Target, a DUF2218 domain-containing protein from Alphaproteobacteria: MTETLTYQTGTFTTDHASKYLQQLCKHFAHKIEVEYDPSSARMALPTGPATLAADGDRLTARISGADDAALDRARHIIDDHLKRFAHRENFEAMDWQAA

Starting antibody Fv: VH: EVQLVQSGAEVKKPGASVKVSCKASGYTLTDYAMHWVRQAPGQGLEWIGGIYPYFGIAFYRRKFQGRVTMTADTSTSTVYMELSSLRSEDTAVYYCARNYTGSGLTGGYWGQGTLVTVSS VL: DVQVTQSPSSLSASVGDRVTITCRSSQSVSPFGFKPKVSWYLHKPGKAPQLLIYENSKRASGVPDRFSGSGSGTDFTLTISSLQPEDFATYYCQQYLGFSVTFGQGTKVEIK

Here is the predicted structure of the unmutated complex.
Amino acid sequence: MTETLTYQTGTFTTDHASKYLQQLCKHFAHKIEVEYDPSSARMALPTGPATLAADGDRLTARISGADDAALDRARHIIDDHLKRFAHRENFEAMDWQAA
Amino acid sequence: EVQLVQSGAEVKKPGASVKVSCKASGYTLTDYAMHWVRQAPGQGLEWIGGIYPYFGIAFYRRKFQGRVTMTADTSTSTVYMELSSLRSEDTAVYYCARNYTGSGLTGGYWGQGTLVTVSS
Amino acid sequence: DVQVTQSPSSLSASVGDRVTITCRSSQSVSPFGFKPKVSWYLHKPGKAPQLLIYENSKRASGVPDRFSGSGSGTDFTLTISSLQPEDFATYYCQQYLGFSVTFGQGTKVEIK
């Protein structure tokens, strides 16, 4: 039975958008289902499906979840990993907005 | 070599709970998801749910939501499945299974099975 | 939910026969573009299931080449090119699509 998913979109302005997209995907590739190229990705996060896009200097993540708790977990998964990959840019969190 | 060793058989009354363990060796527990599958007498295989120890997130087939809890203890390399409000139709052999390779939910490595009998 | 129909439910065959088992899914792609991943298992009483085929057509390590998988979209097939005495068992397909996992009902392969 299909559940209604809610969405949020996060953005991160960086000259390394494609690099971080690929680092995220490579890190998760044997843990979850991932399909990606240098500019786009789909990831089957256990919280709900997520997509990534790298467009010039913008990295965008669109996450989903069945409830607010799932969305919160998805945000932390993305933010915590980007914090490690983009530590030289002092990254703390994406700019998350209701989709 | 990957091995999954499950706890022993259980006999339970209707309404009780059972907690089955699955101890993993030969790999790092957080590298792969772990799934639980059961087979009732005369029936086929039925997926119950799984856990991603890396994320600390479990997911369940809708039929079992509200009655099943899956947890992982990375310090002992063990996952657990607890099924509550047991009914006679929950009598089955319960298996843990790990993904074979890559992503997805493919049972490449299996525990030996744990018989859970629910009788009044 | 993905619904999976496996056929036949049973068959009788002789050693050396070619055996074909099918698995049909109600869906060919998830809403987010992931395609079904189908695996096939052999199961004998008193033993854990044994993986034969994963990701539609890839053989698991140690599985003889008489086992092959094929298919796409909603239709998937396990083929045993020349049935051996150890192949009499129940076979299950399993589909993974999105966050849904479904086993087929099983196909019992019996000696004729």

The site centered on target loop residues I32, E33 and A44 to P49, bordered by helices carrying H27 to K31 and R73 to R84, a strand carrying R42 and M43, and the N-terminus. In the starting design, heavy-chain CDR-H2 faced the helices and P46, while three light-chain phenylalanines lay against the loops and strands.

Antibody residues carry the prefix H: or L:, target residues have none, and numbering runs sequentially along each chain. Every structure, gain, loss and tie described here was estimated by computation, not measured. Each variant was built on the best design so far, the incumbent, and compared with it.

## Variant 1: H:G102->R and L:V101->I

H:G102 in CDR-H3 only grazed H30, and L:V101 in CDR-L3 had no lasting contact with the target. The pair ranked better and was carried forward.

The arginine rested against H30, despite the nearby positive charge of K31, while the isoleucine stayed off the target. H:F55 lost its contact with I32, and L:Y96 with E33. Added packing on H30 may explain the gain, but neither substitution was made alone.

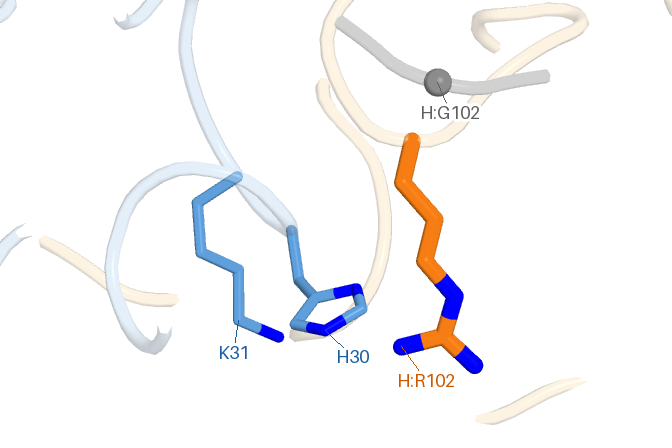
H:G102->R beside H30 and K31, with the old residue in gray, the new one in orange and target residues in blue. The close-ups each come from a single predicted structure, whose polar contacts are dashed; only those that persist from model to model count as bonds in the text.

## Variant 2: H:Y54->H

This CDR-H2 tyrosine hydrogen-bonded to H27 and H81 and packed against K31 and H81. With histidine, predicted binding was far weaker.

No reliable bound structure emerged. Histidine is also aromatic and polar, but it may be too short to reach the same partners.

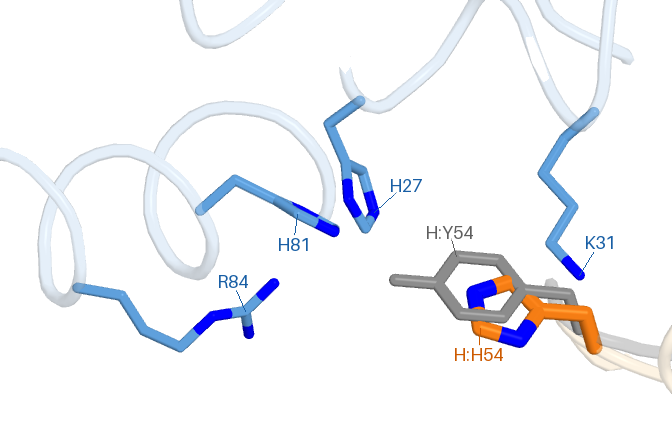
H:Y54->H with target H27, K31, H81 and R84.

## Variant 3: H:F55->P

The neighboring phenylalanine sat among F28, K31, P46 and I77. Proline was computed to be highly unfavorable.

The complex could not be modelled with confidence. Proline probably left this largely hydrophobic patch unfilled, and its rigid backbone may have distorted the loop.

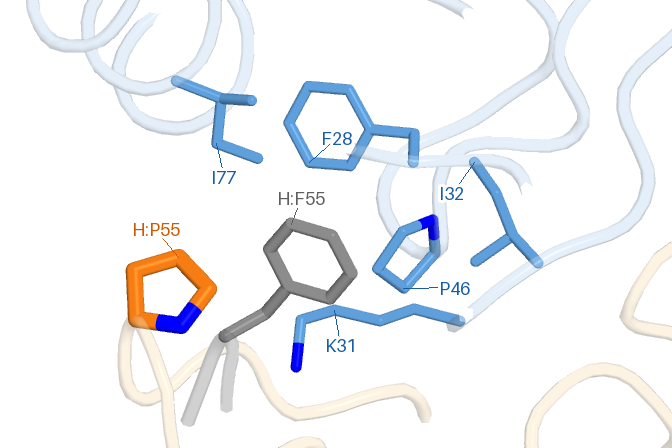
H:F55->P with target F28, K31, I32, P46 and I77.

## Variant 4: L:P31->R

L:P31 in CDR-L1 made no consistent target contact. With arginine the modelled interface improved, and this variant became the incumbent.

The new side chain brushed E3 and L5. A long, positive residue plausibly suits the acidic E3, and removing proline may have relaxed the loop, though such faint contacts leave the cause open.

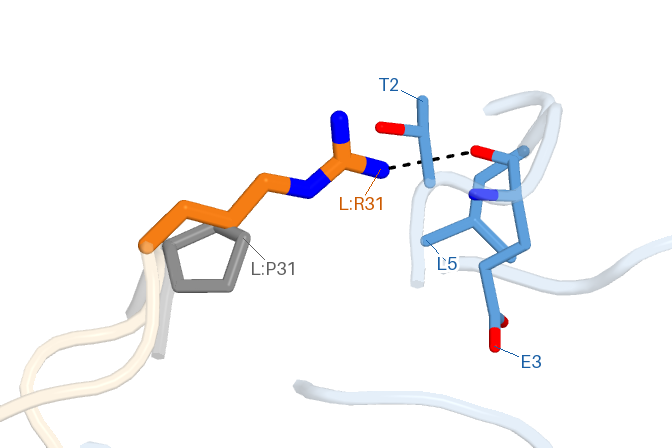
L:P31->R near target T2, E3 and L5.

## Variant 5: H:D31->S and H:S103->R

H:D31 in CDR-H1 lightly touched H30 and K31, while H:S103 in CDR-H3 lay against I32. The variant ranked far worse.

H:S31 held no steady contact, H:R103 pressed on K31 and I32, and H:I57 picked up T47. Removing a negative charge and adding a positive one near K31 probably made the electrostatics less favorable, although the two effects could not be separated.

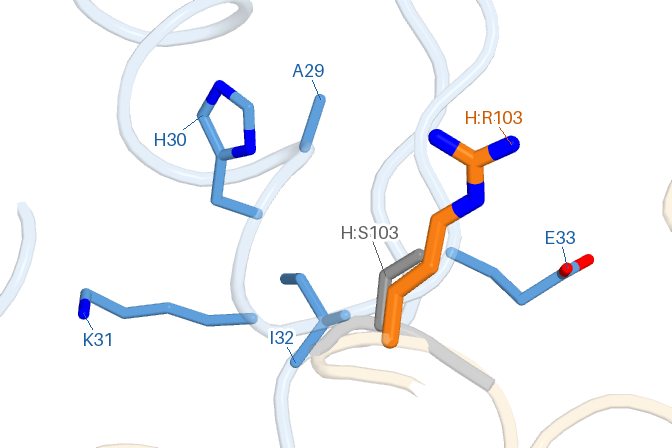
H:S103->R alongside target residues A29 to E33.

## Variant 6: H:R102->N

The arginine introduced in variant 1 leaned on H30, close to K31. Replacing it with asparagine weakened predicted binding, so arginine stayed.

Asparagine still reached H30 and removed the like-charge pairing, so the contacts do not explain the loss. The comparison did show that the side chain at this position mattered.

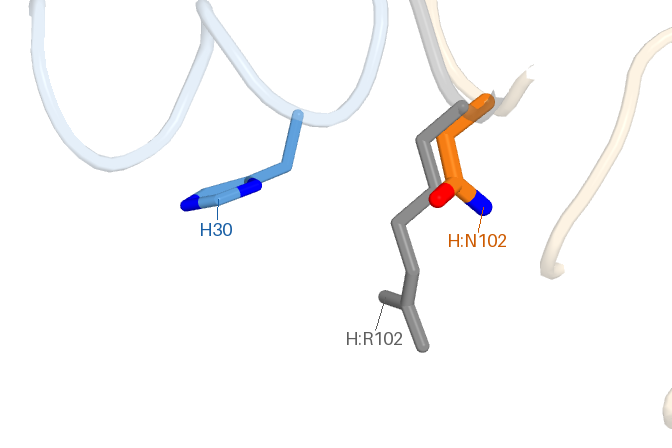
H:R102->N next to target H30.

## Variant 7: H:Y54->Q and H:S103->T

In this incumbent, H:Y54 hydrogen-bonded to R84 as well as H27 and H81, with its ring against K31 and H81. H:S103 contacted I32. The modelled interface deteriorated sharply with the two substitutions.

The antibody shifted on the target. Glutamine only skimmed K31, H:T103 made a backbone hydrogen bond with R42, and H:F55 came away from K31 and I77. Losing the tyrosine may have loosened CDR-H2, but threonine could also have contributed.

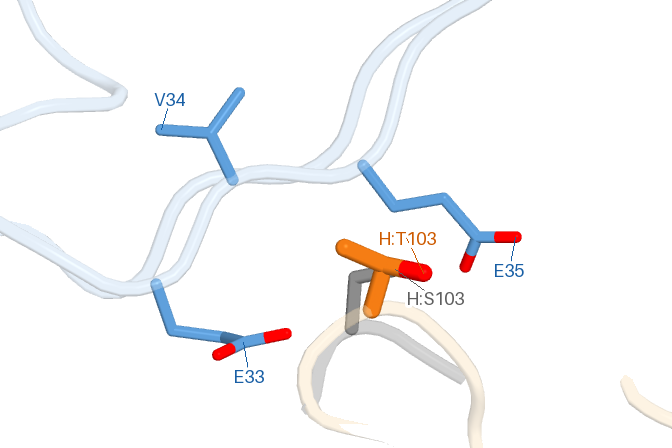
H:S103->T with target E33, V34 and E35, the old binder superimposed on the new pose.

## Variant 8: L:F34->P

L:F34 in CDR-L1 spread its ring across E33, R42, M43 and A44. The proline variant ranked far below the incumbent.

It had no dependable placement on the target. Proline cannot cover the same broad surface, which likely cost the light chain an anchor.

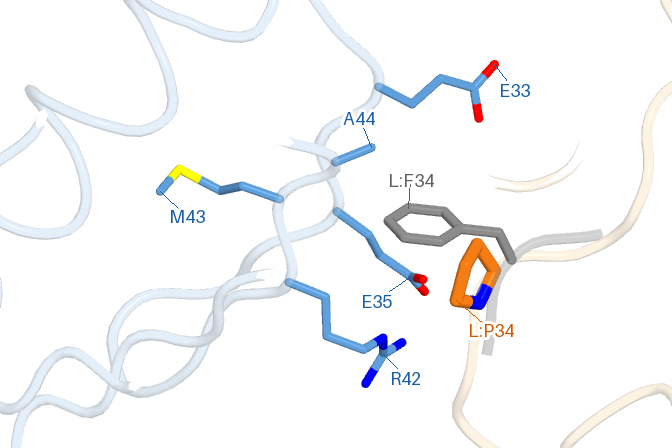
L:F34->P with target E33, E35, R42, M43 and A44.

## Variant 9: L:G98->L

This CDR-L3 glycine had no stable partner on the target. Leucine was computed to be favorable and joined the incumbent.

It made glancing contact with E33 and A44. It may have filled spare room at the edge of the interface or steadied a flexible loop, but the contacts alone say little.

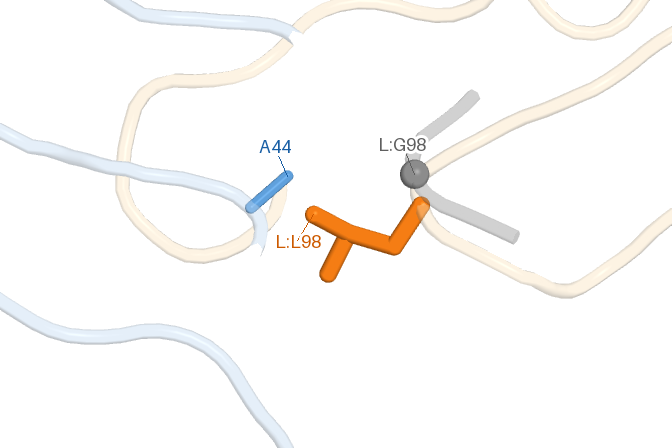
L:G98->L beside target A44.

## Variant 10: H:F55->L

H:F55 still touched F28, K31, P46 and I77, and this substitution swapped its ring for a branched hydrophobic group. Predicted binding became much weaker.

Leucine kept P46 and I77 but lost F28 and K31, and the binding pose moved. Together with the proline result, this suggests that the patch needs the size and flat face of the ring as well as its hydrophobicity.

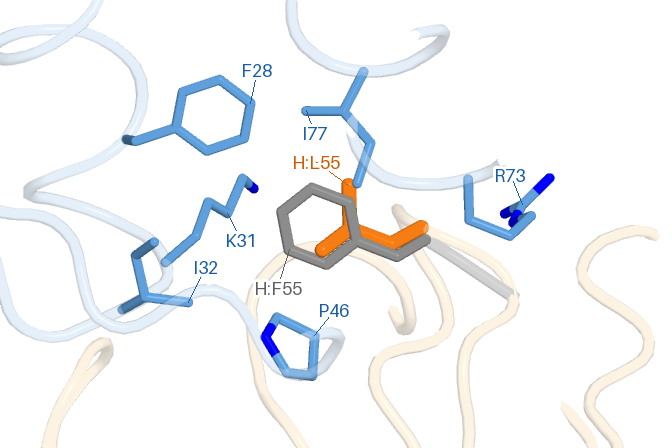
H:F55->L among target F28, K31, I32, P46, R73 and I77.

## Variant 11: H:Y54->F

Phenylalanine removed just the hydroxyl from the tyrosine that hydrogen-bonded to H27 and H81. This variant ranked worse.

The ring remained against K31 and H81, but both hydrogen bonds vanished, and a new salt bridge between H:R62 and E3 did not make up the difference. The loss was milder than with histidine, suggesting that the six-membered ring and the hydroxyl each contributed.

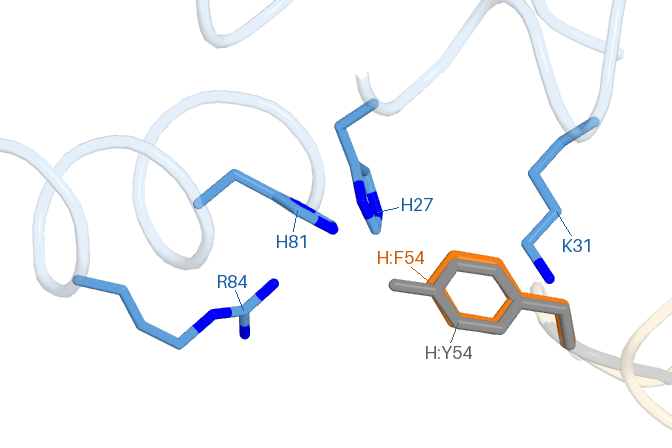
H:Y54->F with target H27, K31, H81 and R84.

## Variant 12: L:G33->W

L:G33 in CDR-L1 lay just within reach of E35 and R42. Tryptophan left predicted binding essentially unchanged and was not kept.

The indole settled against R42 and T51. The site had room for it, but any benefit from packing may have been offset by losing glycine's backbone freedom.

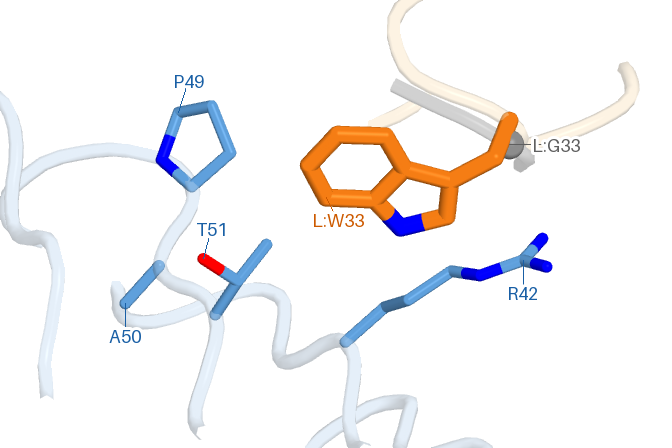
L:G33->W near target R42, P49, A50 and T51.

## Variant 13: H:Y54->F and H:S103->T

H:Y54, bonded to H27 and H81, again lost its hydroxyl, while H:S103, against I32, gained a methyl group. The combination was computed to be strongly unfavorable.

H:F54 contacted H27, F28 and K31 without hydrogen bonds, and threonine touched K31 and I32. Elsewhere, H:F55 added I32 and L:L98 added P49. Since H:Y54->F alone cost less, threonine appears to have deepened the loss, perhaps by crowding K31.

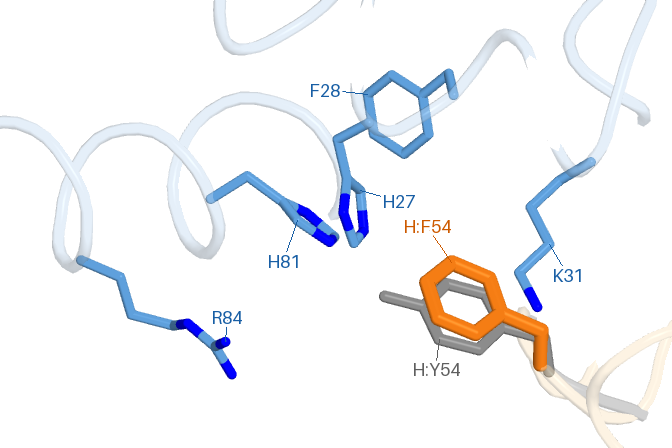
H:Y54->F with target H27, F28, K31, H81 and R84.

## Variant 14: H:Y54->F and L:R31->P

In the incumbent, H:Y54 bonded to H27 and H81, and L:R31 now lay against T2 and hydrogen-bonded to it. With phenylalanine at the first position and the original proline at the second, the modelled interface deteriorated greatly.

H:F54 retained only K31, and proline had no persistent contact. New packing of H:F55 on I32, L:F32 on Y7 and L:L98 on P49 did not compensate. The drop exceeded that of variant 11, consistent with L:R31 providing a useful hold on the N-terminus.

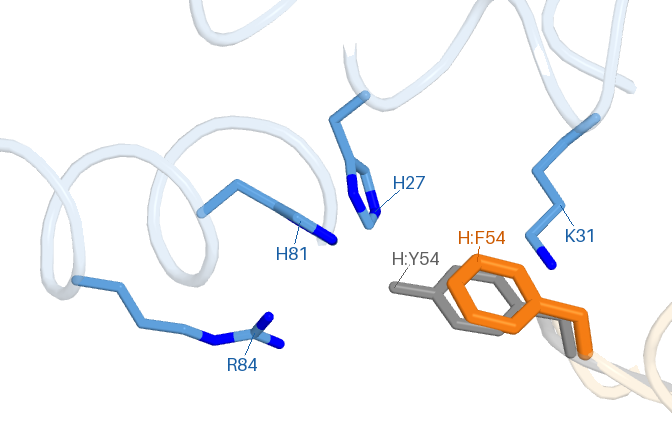
H:Y54->F in this double variant, beside target H27, K31, H81 and R84.

## Variant 15: H:S103->I and L:F34->T

H:S103 rested on I32, and L:F34 covered E33 and R42 to A44. Predicted binding was far weaker after both became beta-branched residues.

Modelling gave no trustworthy arrangement of the complex. Losing the L:F34 ring could have been enough, so the effect of isoleucine remained unknown.

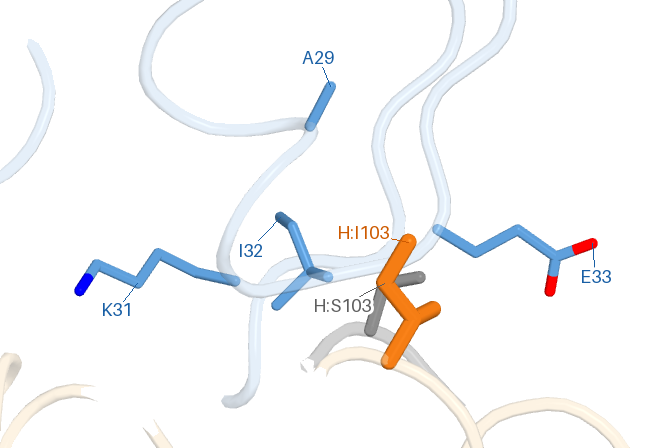
H:S103->I with target A29, K31, I32 and E33.

## Variant 16: H:I57->W and L:F32->Y

H:I57 in CDR-H2 contacted P46 and R73, while L:F32 in CDR-L1 lay on L5 and P49. Enlarging both was computed to be unfavorable.

Both kept their partners. Tryptophan added T47, A69, A70 and a hydrogen bond to the P46 backbone, while tyrosine gained a hydrogen bond to Y7 and a backbone one with R42. H:F55 picked up I32, and H:R62 stopped packing against M1. These mostly richer contacts do not account for the result, which cannot be assigned to either substitution.

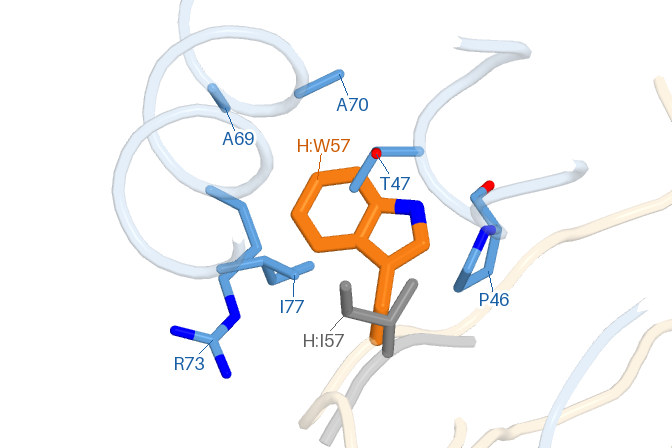
H:I57->W among target P46, T47, A69, A70, R73 and I77.

## Variant 17: L:F34->V

Valine replaced the ring spanning E33, R42, M43 and A44 with a compact hydrophobic group. The variant ranked far worse.

Its position on the target was left uncertain. Valine lacks proline's backbone ring, so their similar outcomes point to the missing aromatic surface as the likely cause.

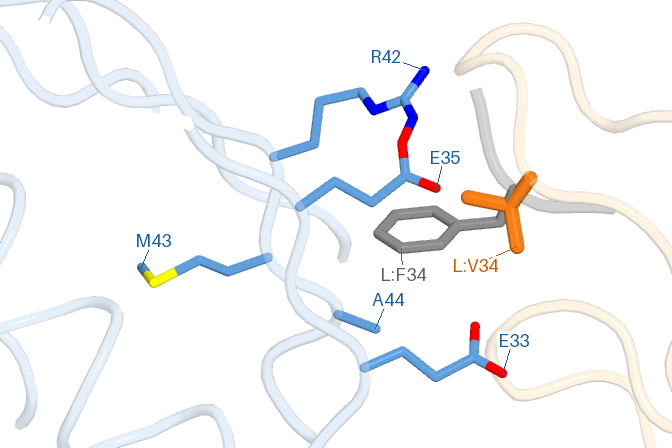
L:F34->V with target E33, E35, R42, M43 and A44.

## Variant 18: L:F99->Y

L:F99 in CDR-L3 lay along A44, L45 and P46. Tyrosine ranked about level with the incumbent, which stayed in place.

The ring kept those contacts and gained a hydrogen bond to the A44 backbone, while H:R62 lost its packing on M1. The new bond may have done little more than repay the cost of taking a hydroxyl out of water.

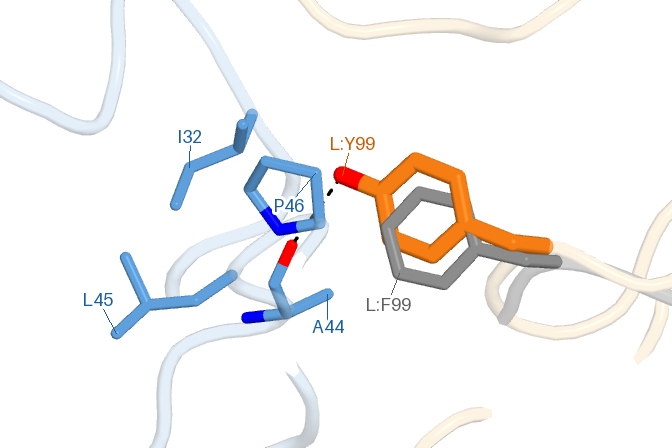
L:F99->Y beside target I32, A44, L45 and P46.

## The final design

The best design overall came from variant 9: VH: EVQLVQSGAEVKKPGASVKVSCKASGYTLTDYAMHWVRQAPGQGLEWIGGIYPYFGIAFYRRKFQGRVTMTADTSTSTVYMELSSLRSEDTAVYYCARNYTRSGLTGGYWGQGTLVTVSS VL: DVQVTQSPSSLSASVGDRVTITCRSSQSVSRFGFKPKVSWYLHKPGKAPQLLIYENSKRASGVPDRFSGSGSGTDFTLTISSLQPEDFATYYCQQYLLFSITFGQGTKVEIK

It carried H:G102->R, L:P31->R, L:G98->L and L:V101->I, and ranked far better than the start. Its confidently predicted interface preserved the aromatic core and included salt bridges from H:D31 to K31 and from L:K37 to E33.

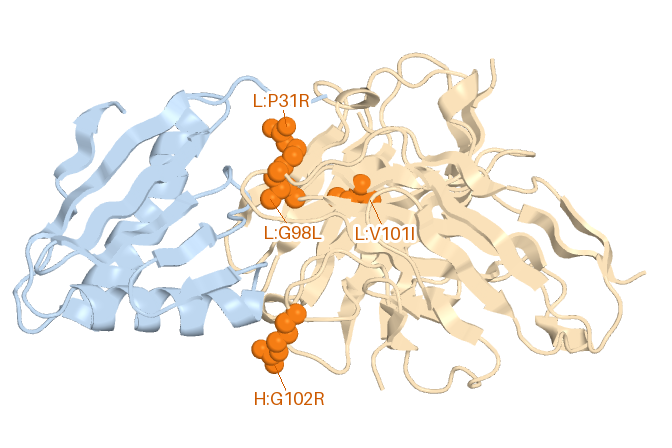
The final complex, with the target in pale blue, the binder in pale orange and side chains that differ from the start as orange spheres.

## What this target wants

The predictions favored three aromatic anchors: tyrosine at H:54 to hydrogen-bond with H27 and H81, phenylalanine at H:55 to fill the patch formed by F28, K31, P46 and I77, and phenylalanine at L:34 to cover E33 and R42 to A44. Every replacement tried at these positions ranked worse, even the conservative ones.

The computed gains came at positions that initially had little or no target contact. They favored arginine at L:31 by the N-terminus, leucine at L:98 near A44, and arginine at H:102 against H30, which arrived together with isoleucine at L:101.

Near K31 and I32, the predictions supported keeping an acidic H:D31 and a small H:S103, although these were changed only in double variants. Extra bulk or hydrogen bonds brought no predicted benefit at L:33 or L:99, and ranked worse at H:57 and L:32 together. The favored approach was to build outward from the anchors, without shrinking their rings or assuming that more contacts would mean stronger predicted binding.